# Designing a nanobody against a SnoaL-like polyketide cyclase

The target is a SnoaL-like polyketide cyclase from Mycobacteriaceae, possibly one domain of a larger protein.

Target sequence: MMNKPSTPMLYEFELINEAKAQSDAELSELADKICELFTEDVVLEDTSTDDRVKGSQQLHAYVMGLFGPYSNVRIEPTEVIDSVENKVSTMLIEISGDHTGDLYGYPATGRRVKFPAVAIYRCNDDCTKVRHETLAYDTGYIIEQIKN

Its site combines an acidic stretch from Asp46 to Asp51, a helix running through Gln58 to Gly68, a loop from Gly101 to Pro107, and the region around Asp24. The binder is a nanobody of 125 residues.

Starting sequence: QVQLQESGGGLVQAGGSLRLSCAASGHTLNIQVMGWFRQAPGKEREFVGAISRTDGSTSYADSVKDRFTISRDNAKNTVYLEMNNLKPEDTAVYYCAAIRSGKGISSDDERYFYWGQGTQVTVSS

Numbering is sequential along each chain and follows no antibody scheme. All structures and binding effects here are computed, and none has been tested experimentally. Substitutions are always in the binder, and each variant is compared with the baseline, the best design up to that point.

1. Given Glu110Asp, the variant is expected to fall short of the baseline in binding. This CDR3 glutamate only grazes the target's His60 and Ala61. The shorter aspartate rests against His60 but keeps the negative charge, and elsewhere binder Asn30 loses its hydrogen bond to target Thr49. The original glutamate stays.

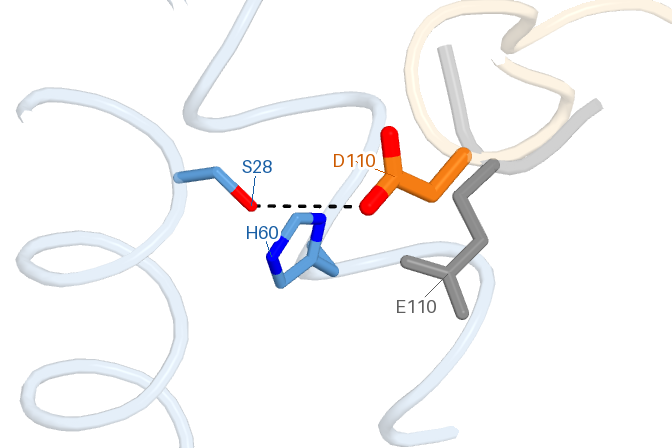
Glu110Asp is shown near target Ser28 and His60, with the old side chain in gray, the new one in orange and target residues in blue. Throughout, dashed lines are the polar contacts of just the one model drawn; the description keeps to bonds found in a majority of the models.

2. Introduce Ser101Arg + Tyr114Leu and predicted binding declines sharply. In the baseline's CDR3, Ser101 nestles against target Pro69 and Leu103, while Tyr114 touches and hydrogen-bonds to target Asp51. The variant cannot be placed reliably on the target. Arginine may be too large for the serine's space, and leucine cannot make the tyrosine's hydrogen bond, but their effects are not separable. Neither is kept.

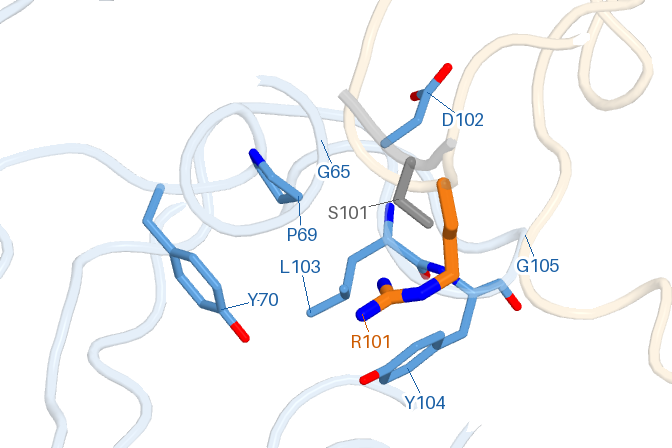
Ser101Arg is laid onto the earlier design's pose, near target Pro69, Asp102 and Leu103.

3. Ser52Arg + Ile99Lys + Lys103Arg makes the binder stickier in the model. In CDR2, Ser52 hardly reaches target Asp102, whereas arginine forms a salt bridge with it. In CDR3, Lys103 lies against target Gly68, and its replacement hydrogen-bonds to the backbone of target Gln22. Position 99 has no stable contact before or after. Binder Arg53 and Thr54 also gain contact with target Gly105. The new polar bonds plausibly help, though no single substitution can take the credit. All three enter the baseline.

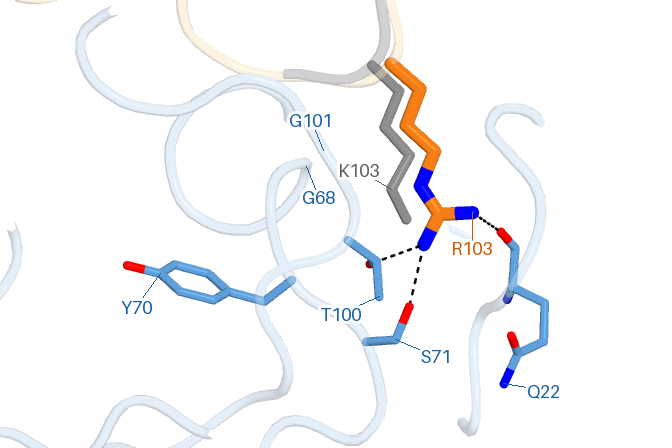
Lys103Arg is shown with target Gln22, Gly68 and Tyr70.

4. Per the model, binding after Gln32His + Arg52Tyr + Tyr114Thr moves steeply downward. Baseline Gln32, in CDR1, touches target Asp102 and Tyr104 and hydrogen-bonds to the Gly105 backbone. Arg52 pairs with target Asp102, and Tyr114 with target Asp51. No dependable complex emerges for the variant. Tyrosine cannot form a salt bridge and threonine has little reach, so both acidic residues may lose a partner. The set is dropped.

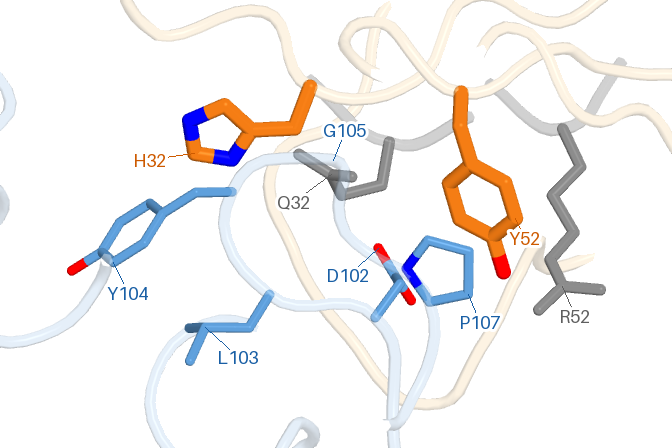
Gln32His + Arg52Tyr is shown beside target Asp102, Tyr104 and Gly105.

5. The Glu110Asn variant is predicted to bind more strongly than the baseline. Glutamate brushes target Ala61, and asparagine only brushes His60 and Ala61, so direct contact explains little. Elsewhere, binder Arg103 gains a hydrogen bond to the backbone of target Ser23, and binder Phe113 bonds through its own backbone to target Gln58. Since the similarly sized aspartate fared worse, shedding negative charge near an acidic target is the likely benefit. Asn110 is carried forward.

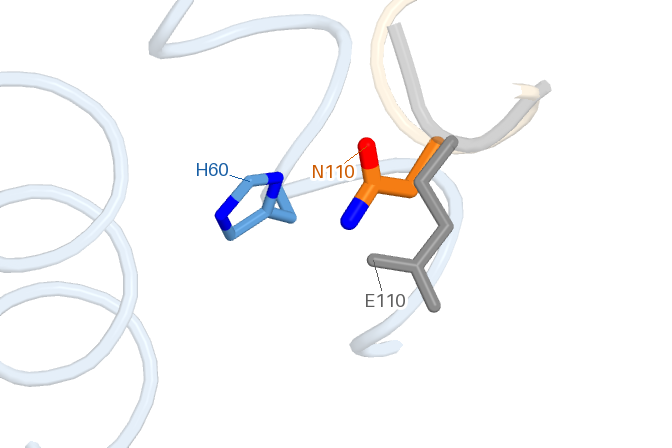
Glu110Asn is shown next to target His60.

6. With Ser101Thr, the variant is expected to bind less well than the baseline. Serine fits against target Pro69 and Leu103, but threonine leaves both and merely skims Met64 and Gly65. Binder Thr54 also loses contact with target Tyr106. One added methyl group is enough to change the contacts, which suggests a tight space. Serine stays.

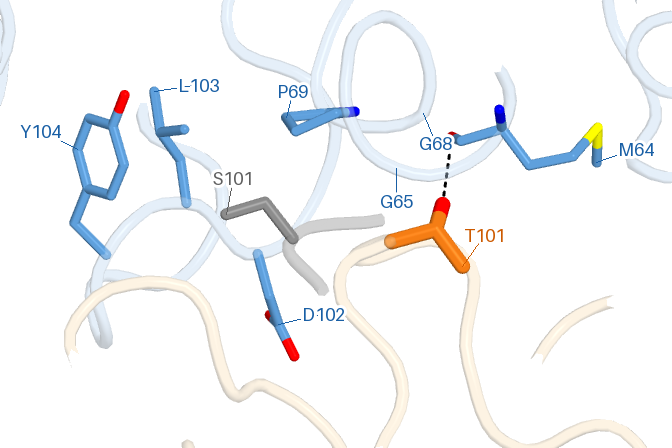
Ser101Thr is shown among target Met64, Gly65, Pro69 and Leu103.

7. Tyr114Asn brings a large drop in predicted binding. Tyrosine lies against target Asp51 and hydrogen-bonds to it, while the shorter asparagine makes no lasting contact. Binder Asn30 also loses its bonds to target Thr49 and Asp51, and binder Arg100 loses its salt bridge to target Asp46, although binder His27 gains contact with target Asp50. The tyrosine appears to support a whole polar network, and it is retained.

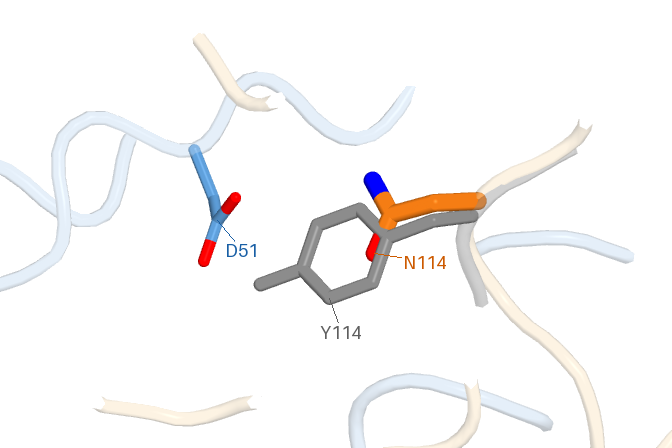
Tyr114Asn is shown with target Asp51.

8. His27Pro + Ser101Ile + Arg103Gln leaves the modeled binder far less sticky. Baseline His27, in CDR1, touches target Thr49 and hydrogen-bonds to its backbone, and Ser101 sits by target Pro69 and Leu103. Arg103 by now bonds to the backbones of target Gln22, Ser23, Gly68 and Tyr70. The variant has no trustworthy bound position. Proline cannot donate a hydrogen bond, isoleucine adds bulk, and glutamine has fewer donors than arginine, so any of them could contribute. None is adopted.

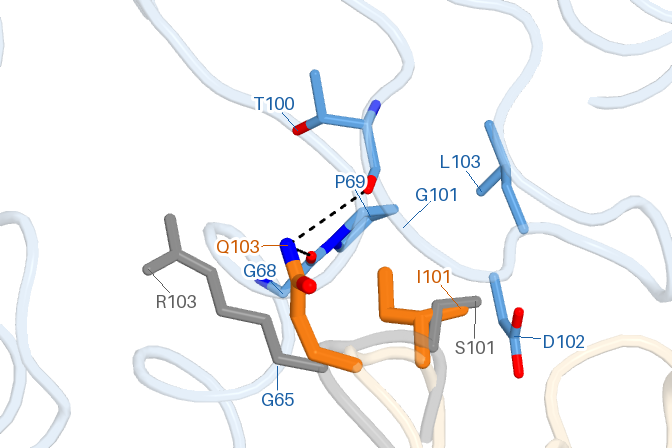
Arg103Gln + Ser101Ile is shown near target Gly68, Pro69 and Leu103.

9. After Arg103Lys + Asn110Tyr, computed binding moves downward. Lysine keeps the backbone bonds to target Gly68 and Tyr70 and touches Thr100, but lacks arginine's bonds to Gln22 and Ser23. Tyr110 leans on target His60, which asparagine only grazes, and binder Phe113 loses its bond to target Gln58. Arginine's broad guanidinium group may bridge the two target segments better, though the tyrosine could also be responsible. The baseline stands.

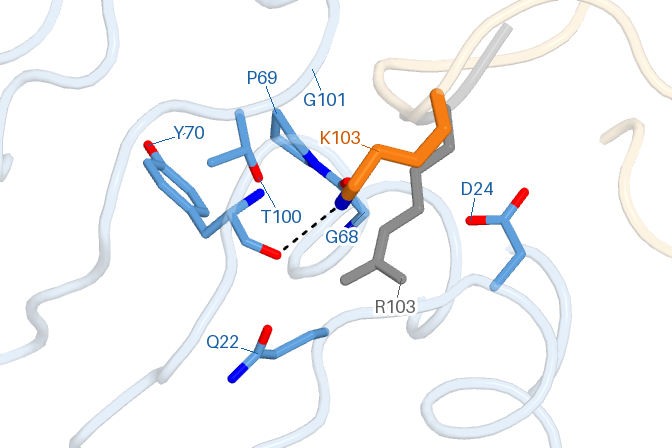
Arg103Lys is shown with target Gln22, Gly68, Tyr70 and Thr100.

10. The Arg100Tyr + Gly102Leu variant is predicted to bind much more weakly than the baseline. In CDR3, Arg100 forms salt bridges with target Asp46 and Asp51 and lies against Tyr62, while Gly102 makes a backbone-to-backbone hydrogen bond with target Asp102. The model finds no convincing arrangement for the variant. Tyrosine removes the positive charge, and leucine may obstruct the close backbone approach that glycine allows. Both are discarded.

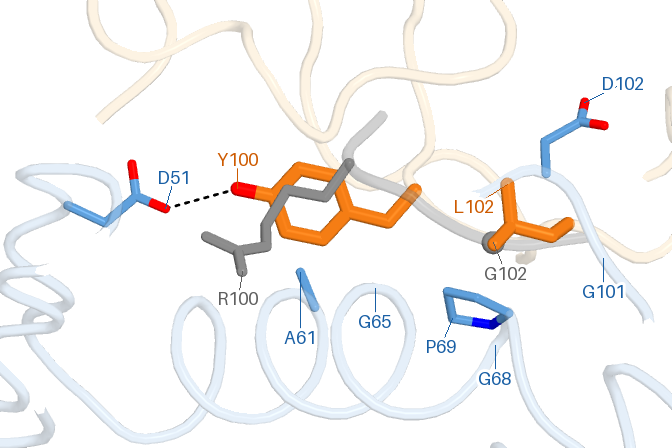
Arg100Tyr + Gly102Leu is shown near target Asp51, Gly65 and Asp102.

11. Given Arg53Tyr + Ser101Val, the variant is expected to fall far short of the baseline. In CDR2, Arg53 touches target Gly105, but tyrosine finds no consistent partner. Val101 contacts target Gly65 instead of Pro69 and Leu103, and binder Thr54 again loses target Tyr106. The resemblance to Ser101Thr suggests that a branched side chain fits poorly here, though Tyr53 may add to the loss. Neither is kept.

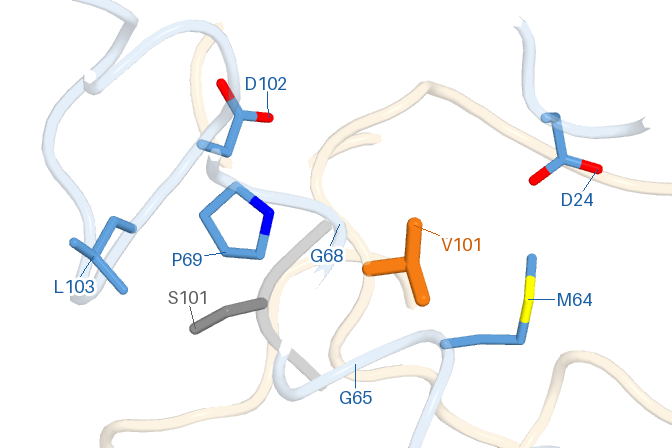
Ser101Val is shown among target Gly65, Pro69 and Leu103.

12. Introduce Leu29Gly + Arg53Ser + Phe113Asn and modeled binding declines. Leu29, in CDR1, contacts target Tyr104 and Thr139, while glycine scarcely reaches Tyr104. Ser53 gives up target Gly105. Phe113, in CDR3, spans target Asp51, Val53, Gln58, Ala61 and Tyr62, whereas asparagine offers just a hydrogen bond to the Ala61 backbone. Binder Gln1, His27 and Arg100 find new contacts, but His27 loses its packing against target Thr49 and binder Asn30 loses both hydrogen bonds. Reduced nonpolar contact is a plausible cause, and the baseline is unchanged.

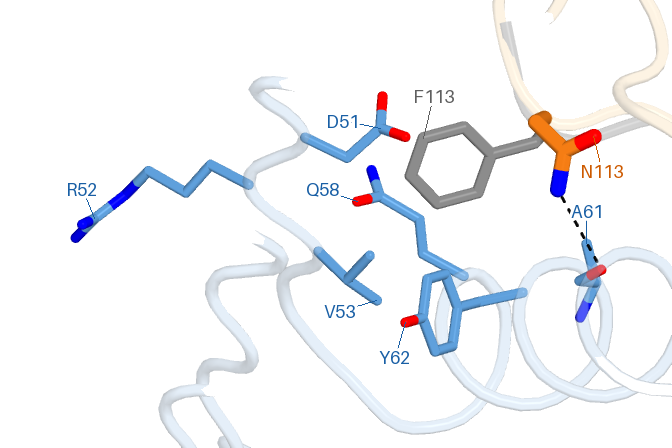
Phe113Asn is shown with target Val53, Gln58, Ala61 and Tyr62.

13. Gly104Tyr + Phe113Tyr is predicted to make the binder much less sticky. Gly104, in CDR3, has only glancing contact with target Asp102, while Phe113 covers the patch around target Val53 and Tyr62. The variant's placement is too uncertain to assign contacts. A ring at 104 could distort the loop, or a hydroxyl at 113 could be hard to accommodate. Both are set aside.

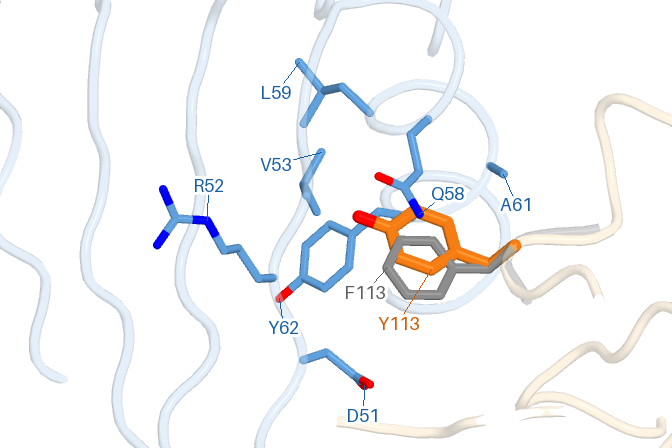
Phe113Tyr is laid onto the earlier design's pose, near target Val53, Gln58 and Tyr62.

14. Per the model, binding after Asn30Ser + Gln32Ala moves upward. In CDR1, Asn30 hydrogen-bonds to target Thr49 and Asp51, and Gln32 engages the target's Asp102, Tyr104 and Gly105. The smaller replacements give up these bonds and only brush the surface. Meanwhile binder His27 gains target Asp50, and binder Ser101 trades contact with target Pro69 for a hydrogen bond to the Tyr104 backbone. The contacts do not clearly explain the gain, though smaller side chains may let neighboring loops settle better. Both join the baseline.

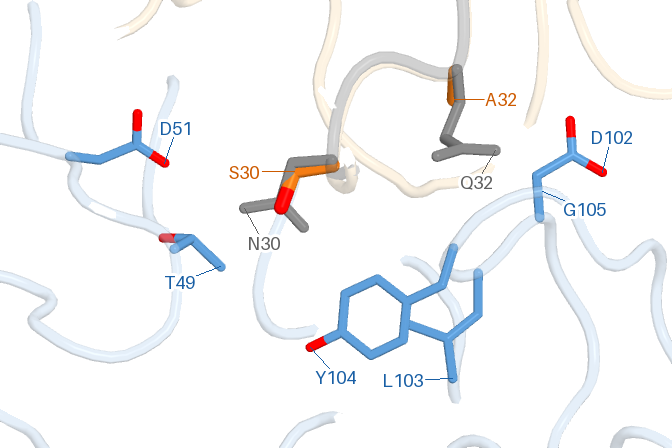
Asn30Ser + Gln32Ala is shown near target Thr49, Asp51, Asp102 and Tyr104.

15. The His27Phe variant is predicted to bind less strongly than the baseline. Histidine touches target Thr49 and Asp50 and hydrogen-bonds to the Thr49 backbone. Phenylalanine lacks the ring nitrogens for that bond and holds no stable contact. Binder Arg111 gains a bond to target Ser28, but binder Leu29, Arg53 and Thr54 lose packing against target Thr139, Gly105 and Asp102, respectively. This position seems to need polarity, and histidine stays.

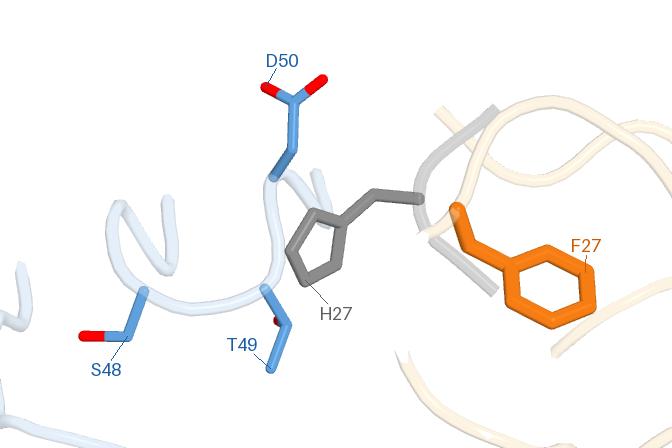
His27Phe is shown beside target Ser48, Thr49 and Asp50.

The best design overall is variant 14, which carries Asn30Ser + Gln32Ala + Ser52Arg + Ile99Lys + Lys103Arg + Glu110Asn. It is predicted to bind far better than the starting nanobody, and its interface is modeled with confidence.

Final sequence: QVQLQESGGGLVQAGGSLRLSCAASGHTLSIAVMGWFRQAPGKEREFVGAIRRTDGSTSYADSVKDRFTISRDNAKNTVYLEMNNLKPEDTAVYYCAAKRSGRGISSDDNRYFYWGQGTQVTVSS

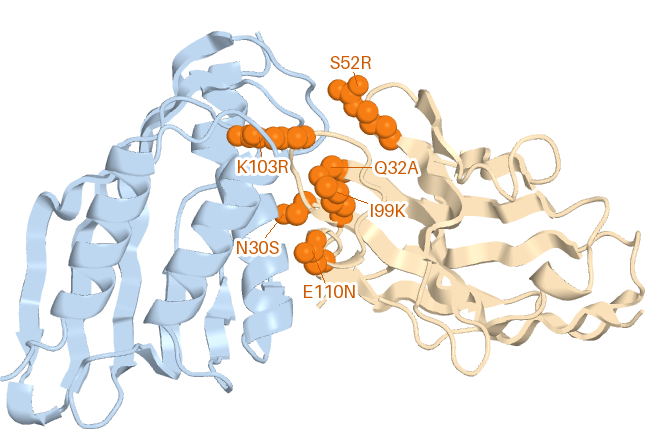
The whole final complex is shown with the target in pale blue, the binder in pale orange and side chains that differ from the start as orange spheres.

The predictions favor a binder that meets this target's acidic residues with arginines: Arg100 for target Asp46 and Asp51, Arg52 for target Asp102, and Arg111 for target Asp24. Binder Arg103 adds hydrogen bonds to the target backbone. Polar rings suit binder positions 27 and 114, with histidine at target Thr49 and tyrosine at target Asp51. Binder Phe113 and Leu29 supply nonpolar contact, while Arg53, Thr54 and the Gly102 backbone hold the target loop around Asp102 and Gly105.

The models also favor serine at binder position 101, neutral asparagine at 110, and small residues at 30 and 32 taken together. The clearest things to avoid are branching at 101, negative charge at 110, and losing the hydrogen-bonding rings at 27 or 114. Replacing the binder's Gly102, Gly104 or Phe113 also looks risky, although those changes are seen only in combination with others.